Side-chain replacements in a nanobody against a DUF190 domain-containing protein

The target is a DUF190 domain-containing protein from Sciscionella.

Target sequence: MDTGEPGTRASIHLHDDDRCHGKPLFSEIVHRAAGEGLTGATVLHGCEGYGTSGALHTERLVSSWERMPVEVVLIDRPDRIAAFLDRIGPLITGCPVVLSEVRILRGARPAE

Starting nanobody, numbered sequentially along its chain: QVQLQESGGGLVQAGGSLRLSCAASGNILSDMYMGWYRQAPGKEREFVAGIYNNKQSYADSVKGRFTISRDNAKNTVYLQMNSLKPEDTAVYYCAAVDLTRLKLYWGQGTQVTVSS

Co-folded model of the target and the binder:
Amino acid sequence: MDTGEPGTRASIHLHDDDRCHGKPLFSEIVHRAAGEGLTGATVLHGCEGYGTSGALHTERLVSSWERMPVEVVLIDRPDRIAAFLDRIGPLITGCPVVLSEVRILRGARPAE
Amino acid sequence: QVQLQESGGGLVQAGGSLRLSCAASGNILSDMYMGWYRQAPGKEREFVAGIYNNKQSYADSVKGRFTISRDNAKNTVYLQMNSLKPEDTAVYYCAAVDLTRLKLYWGQGTQVTVSS
Repeated sequence: MDTGEPGTRASIHLHDDDRCHGKPLFSEIVHRAAGEGLTGATVLHGCEGYGTSGALHTERLVSSWERMPVEVVLIDRPDRIAAFLDRIGPLITGCPVVLSEVRILRGARPAE
Repeated sequence: QVQLQESGGGLVQAGGSLRLSCAASGNILSDMYMGWYRQAPGKEREFVAGIYNNKQSYADSVKGRFTISRDNAKNTVYLQMNSLKPEDTAVYYCAAVDLTRLKLYWGQGTQVTVSS
């Protein structure tokens, strides 16, 4: 039974209106990840409770022009993550990046 | 600062075996992912095997023939290569990943040549 391979999860925290050469920054990160053959990238758009009152929460999500949080999640071998983050370092200079040690399971998933 | 030194390469006949060694700085092996890569003439450098803690991963082309291992007491990572084929001919590189500094450290490489 395969107990998994060593991997790194990278979480890049940015906002939906961050730009790279006029394009959304999160899209550019995904494009570059795909171009370098990373296993995959997932973009999560934040839908969170925050420090404002509960009454403003719904209005802020619907009518707010405030920057929405975005997380780009990358999972791959540690060497691929390190090389990719180094290469895109200039694009994410101001973005918090969180790294987690994970195990990547291959034989536990359904074929579909 | 990480320094890596490969050894153990050479010329071997098909079906033979070699064991590569990668000696690393003392603080590196216990805290870092280590791996072996290879580059054949005219081709891109490709992943061969990696190890972190007690878990290993291998490229499909070497599974069942190559084994990566680590000796923390000697600060050394090994690649045991069995059932060698001419297509395994390449310069083999050791690498260490420092995720804290986002750095990938490389050794100078050791030549492995497998003759028919």

All structures and effects on binding are computed predictions, and none has been measured.

1. The replacement p.Asn53Arg, in CDR2, gives a poorer predicted binder than the starting design. Asn53 hydrogen-bonds to Glu101 on a target strand. Arginine could in principle pair with that acid, but the variant cannot be placed reliably on the target, so contacts do not explain the loss. The starting design stays.

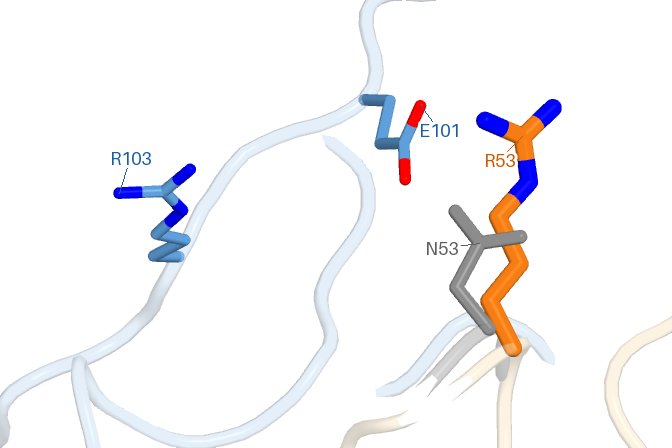
Close-up of p.Asn53Arg with target Glu101 and Arg103, showing the old side chain in gray, the new one in orange and target residues in blue. Here and below, any dashes link polar atoms that lie close in one sampled model; some don't hold up in repeat predictions, and the text doesn't count them.

2. Together, p.Tyr52Asn in CDR2 and p.Val97Leu in CDR3 are predicted to weaken binding greatly. Tyr52 lies against target Pro6 and hydrogen-bonds to Glu101, while Val97 meets Pro78 and Asp79 on a target helix. The variant's position is uncertain. Asparagine may be too short or leucine too bulky, and neither is kept.

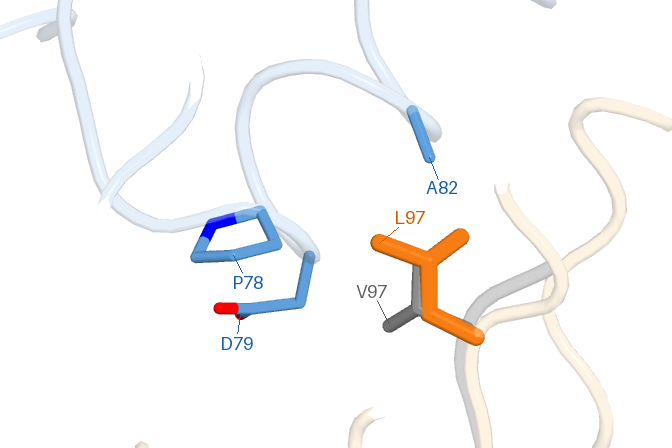
p.Val97Leu overlaid on the earlier pose, with target Pro78, Asp79 and Ala82.

3. With p.Lys55Ala in CDR2, the nanobody is expected to be a stronger binder. Lys55 contacts target Pro6; alanine keeps that contact and adds target Arg103. In CDR3, Leu102 also gains a contact with target Asp86. Removing a positive charge near Arg103 may let the loop settle more comfortably. This becomes the best design so far.

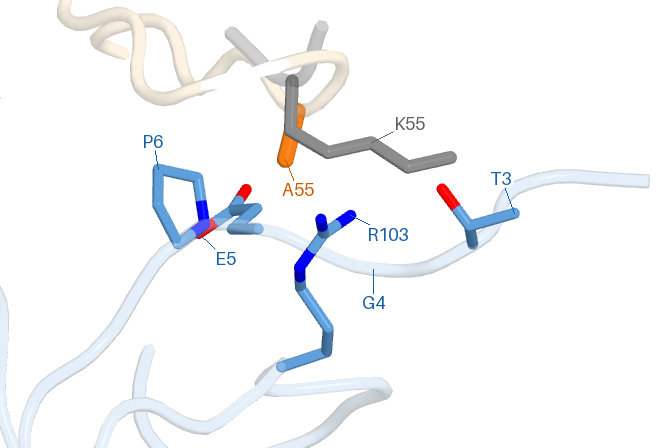
p.Lys55Ala beside target Gly4, Glu5, Pro6 and Arg103.

4. Combining p.Asn53Lys with p.Val97Phe is expected to hurt badly. The variant replaces both a hydrogen-bond partner of target Glu101 and the compact valine against Pro78 and Asp79, and no dependable complex emerges. A phenyl ring could crowd the helix, though the lysine may also contribute. Both are dropped.

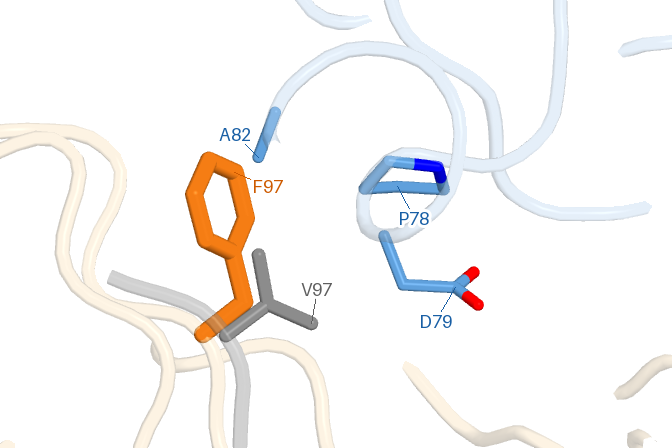
p.Val97Phe with target Pro78, Asp79 and Ala82.

5. The variant carrying p.Tyr33His in CDR1 and p.Val97Ala is a much poorer predicted binder. Tyr33 spans two parts of the target, touching strand residue Pro6 and helix residues Pro78 and Asp79, the same pair that Val97 meets. The new contacts cannot be established, but shrinking both side chains plausibly leaves this shared patch poorly covered. Ala55 remains the only change retained.

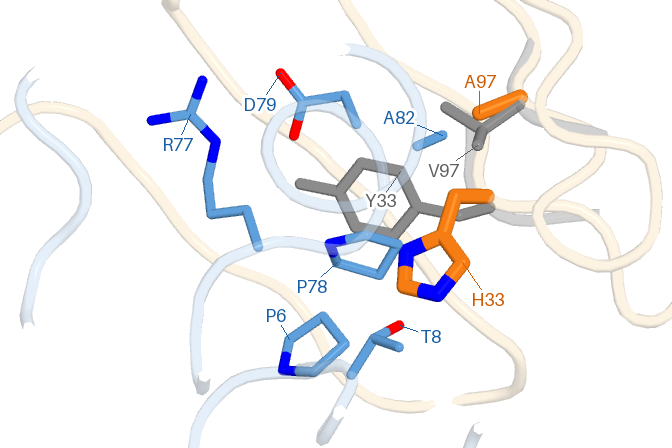
p.Tyr33His and p.Val97Ala superposed on the earlier pose, near target Pro6, Pro78 and Asp79.

6. Pairing p.Tyr33Asn with p.Gln56Asn in CDR2 is predicted to weaken binding sharply. Gln56 only grazes target Gly4 to Pro6, so the loss of the Tyr33 ring is the likelier cause: a small amide offers little surface to the two target prolines. With no trustworthy placement this remains an inference, and the pair is discarded.

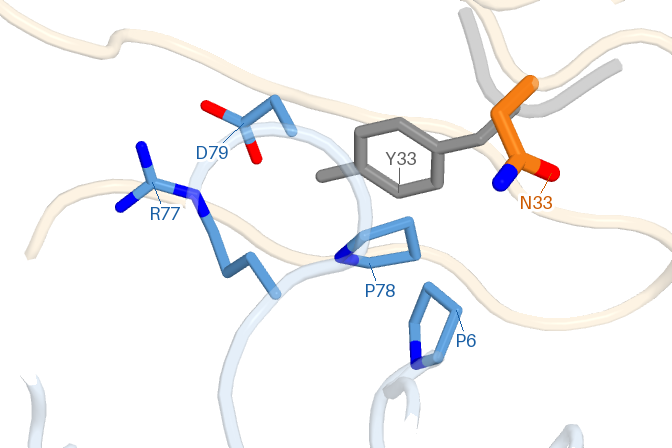
p.Tyr33Asn set onto the earlier pose, with target Pro6, Arg77, Pro78 and Asp79.

7. The replacements p.Asn53Arg and p.Ala55Met together make a better predicted binder. Methionine keeps the contacts with target Pro6 and Arg103 and adds Glu5, plausibly because its long, uncharged chain can lie across the strands. Binder Leu99 in CDR3 also picks up target Thr8. Arg53 gives up the hydrogen bond to Glu101 and has no consistent partner here. Since arginine alone was unfavorable in variant 1, either methionine outweighs it or the changed surroundings suit it better. Both enter the best design so far.

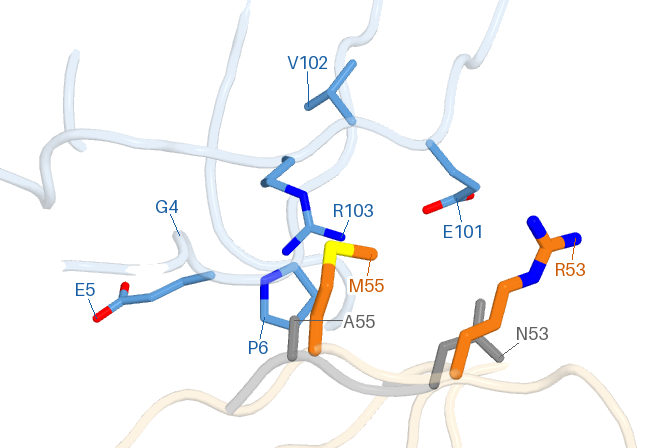
p.Ala55Met and p.Asn53Arg with target Glu5, Pro6, Glu101 and Arg103.

8. Introducing p.Ser57Arg in CDR2 and p.Leu102Met is expected to yield a far weaker binder. Ser57 sits against target Glu5, and Leu102 rests on helix residues Leu85 and Asp86. The variant has no well-defined position, despite the charge match that arginine might offer Glu5. Its bulk or the loss of leucine's branched shape could be responsible. Neither is carried forward.

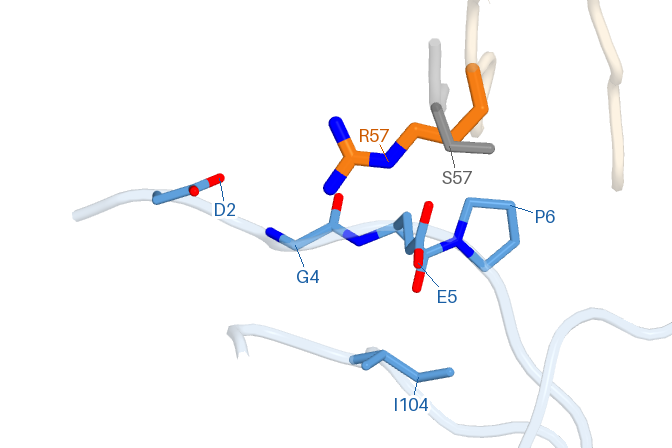
p.Ser57Arg near target Gly4, Glu5 and Pro6.

9. The combination of p.Tyr52Gln and p.Leu104Val, the latter in CDR3, is expected to help. In the best design so far, Tyr52 touches target Pro6 and Glu101 but no longer forms its hydrogen bond. Glutamine keeps both contacts and restores the bond, perhaps because its amide reaches further than the asparagine of variant 2. Leu104 only skims the target helix, whereas valine settles against Asp79. The credit cannot be divided, and both are adopted.

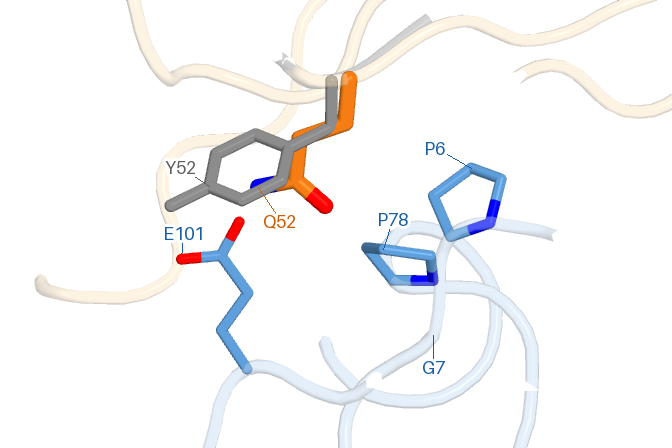
p.Tyr52Gln among target Pro6, Gly7, Pro78 and Glu101.

10. Making p.Tyr33Phe and p.Gln56Trp leaves predicted binding about the same. Phenylalanine holds on to target Pro6 and Pro78 and trades Asp79 for Arg77, which suggests that the ring matters more than the hydroxyl. Tryptophan, like glutamine before it, only brushes the target's N-terminal stretch. Variant 9 remains the best design so far.

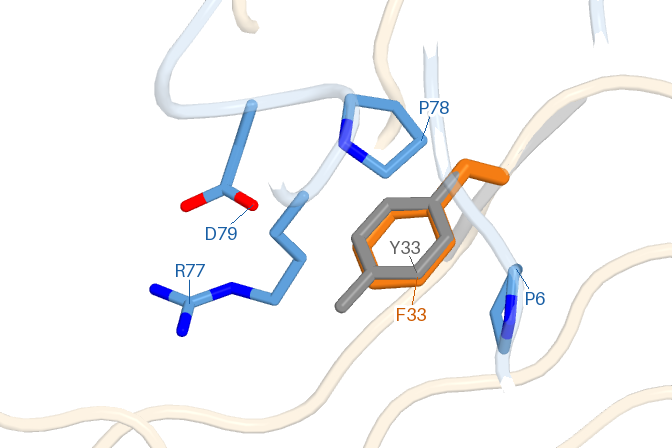
p.Tyr33Phe with target Pro6, Arg77, Pro78 and Asp79.

11. A much poorer predicted binder results from p.Tyr33Trp with p.Leu102Asp. The variant cannot be located with confidence on the target. Tryptophan may be too large for tyrosine's place by Pro6 and Pro78, while aspartate would remove a hydrophobic partner of target Leu85 and bring a negative charge toward Asp86. Either could be enough, and both are set aside.

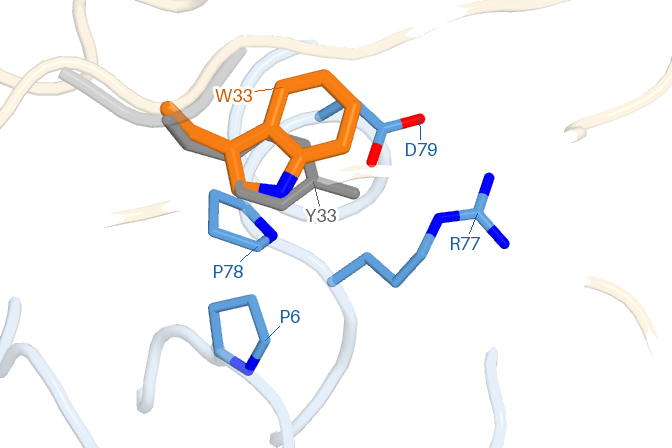
p.Tyr33Trp overlaid on the earlier pose, beside target Pro6, Pro78 and Asp79.

12. With p.Gln56Thr and p.Val104Thr, predicted binding is essentially unchanged. Position 56 stays at the fringe of the interface. Thr104 loses valine's contact with target Asp79, and binder Val97 loses Pro78, yet the cost is not apparent. The contact at position 104 therefore seems dispensable. Variant 9 is retained.

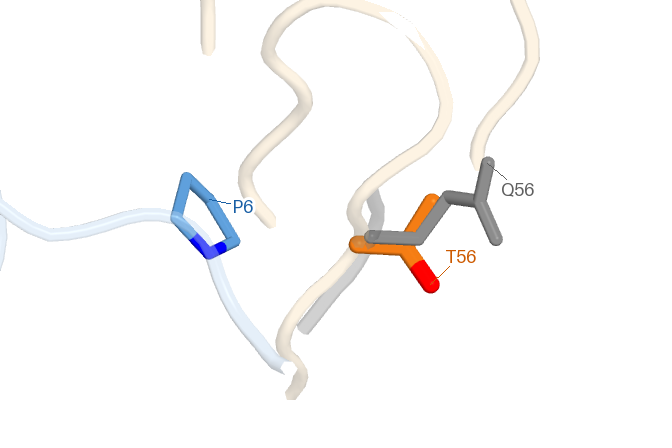
p.Gln56Thr next to target Pro6.

13. The pair p.Tyr33Lys and p.Val97Thr is predicted to weaken binding severely. Both original residues cover target Pro78 and Asp79, and the variant's arrangement is unresolved. Lysine might complement the acid, but it lacks a flat ring, and threonine puts a hydroxyl where valine has a methyl. The patch appears to prefer nonpolar cover, and the pair is dropped.

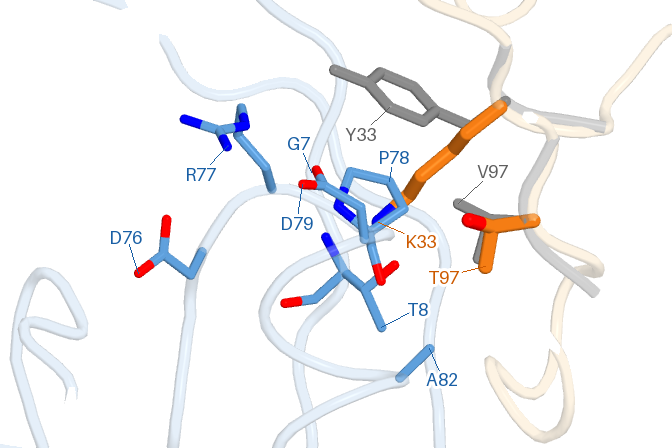
p.Tyr33Lys and p.Val97Thr placed on the earlier pose, with target Arg77, Pro78 and Asp79.

14. Changing CDR2 by p.Gln52Arg and p.Met55Gly is expected to hurt greatly. Gln52 hydrogen-bonds to target Glu101, and Met55 by now covers Gly4, Glu5, Pro6 and Arg103. No reliable complex is obtained. Arginine may not fit beside Pro6, and glycine removes a whole side chain while probably loosening the loop. Neither is kept.

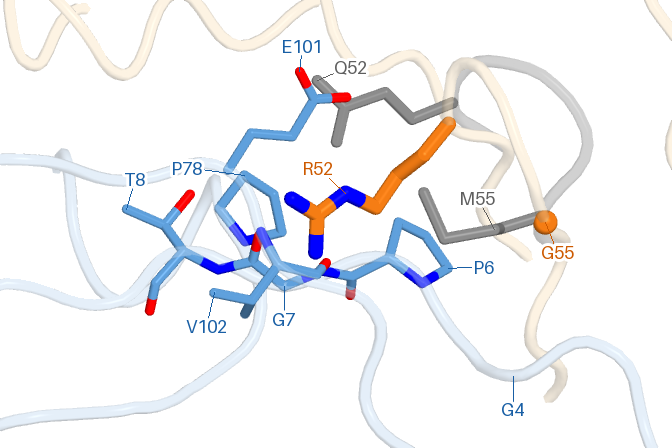
p.Gln52Arg and p.Met55Gly superposed on the earlier pose, with target Gly4, Pro6 and Glu101.

15. The CDR2 replacements p.Asn54Gly and p.Met55Ser are expected neither to help nor to hurt appreciably. Of methionine's target contacts, serine keeps only Pro6. However, Gly54 forms a backbone hydrogen bond to target Thr3, which asparagine hardly reaches. The new bond may offset the lost surface, or methionine's extra reach may matter little. The best design so far is unchanged.

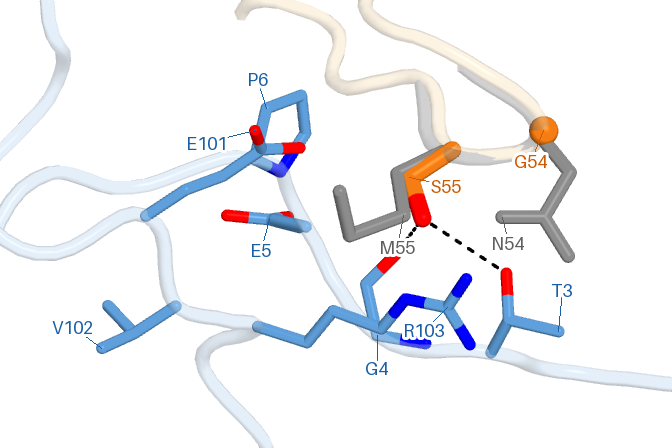
p.Met55Ser and p.Asn54Gly with target Thr3, Pro6 and Arg103.

16. The nanobody with p.Tyr33Arg and p.Ile51Met is expected to be a much weaker binder. Ile51, in CDR2, has only a glancing contact with target Pro6, so suspicion falls on the loss of the Tyr33 ring, although methionine could disturb the loop's support. The variant's contacts are undetermined, and it is discarded.

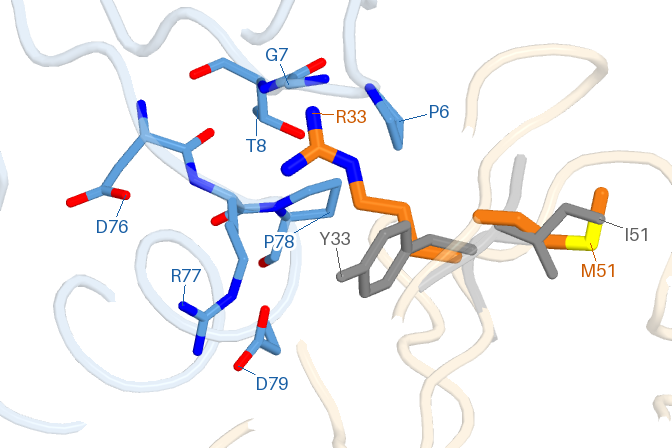
p.Tyr33Arg and p.Ile51Met set onto the earlier pose, near target Pro6, Pro78 and Asp79.

17. Combining p.Tyr33Arg with p.Ser57Asn gives a far poorer predicted binder. The ring against target Pro6 and Pro78 and the small residue beside Glu5 are both replaced, and the placement is again unreliable. A similar result with two different partners points toward Arg33, without clearing Asn57. Neither is adopted.

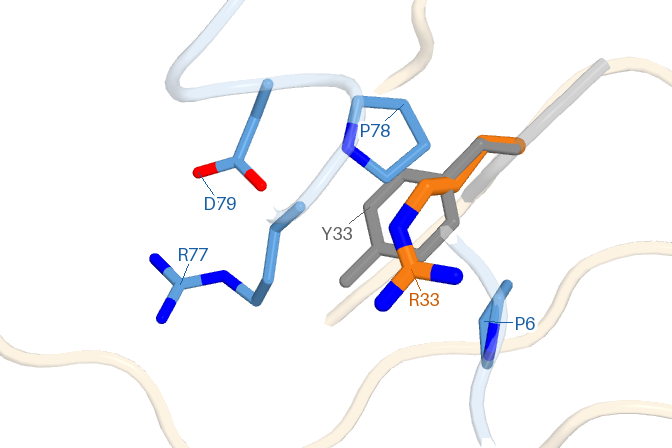
p.Tyr33Arg overlaid on the earlier pose, with target Pro6, Arg77, Pro78 and Asp79.

The best design overall is variant 9, which differs from the start by p.Tyr52Gln, p.Asn53Arg, p.Lys55Met and p.Leu104Val. It is a far better predicted binder than the starting nanobody, though confidence in its interface is only moderate. In this complex, Arg53 forms a salt bridge with target Glu101.

Final sequence: QVQLQESGGGLVQAGGSLRLSCAASGNILSDMYMGWYRQAPGKEREFVAGIQRNMQSYADSVKGRFTISRDNAKNTVYLQMNSLKPEDTAVYYCAAVDLTRLKVYWGQGTQVTVSS

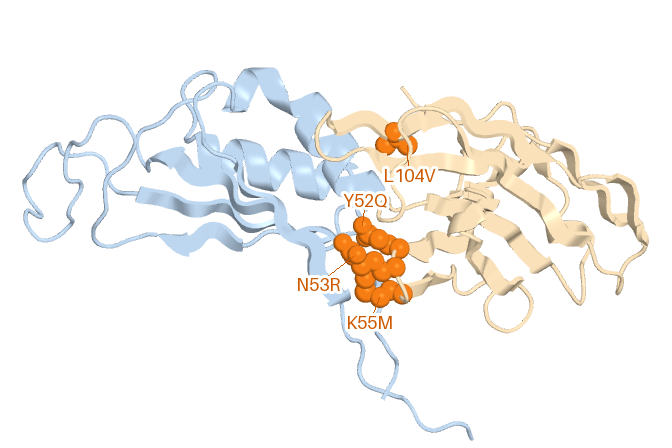
The whole final complex, with the target in pale blue, the binder in pale orange and the side chains that differ from the start as orange spheres.

The predictions favor a binder that covers target Pro6 and Pro78 with a tyrosine or phenylalanine ring at position 33 and a compact valine at 97. Along the target helix, binder Leu99 meets Ala82 and Leu102 meets Leu85, while framework Tyr37 hydrogen-bonds to Asp79 and Phe47 lies against the neighboring Arg77; of these, only Leu102 was varied. On the strands, the favored arrangement offers target Glu101 a glutamine at 52 and an arginine at 53, though that arginine is unfavorable in the starting background. Position 55, near target Arg103, appears to suit an uncharged side chain, and positions 56 and 104 allow some freedom.

The predictions argue against polar, charged or oversized substitutes at 33, departures from Val97, Ser57 or Leu102, and asparagine or arginine at 52. These warnings all rest on paired replacements, so individual blame is uncertain. A positive charge near one of this target's acids is not enough by itself, and appears useful only where the side chain also fits.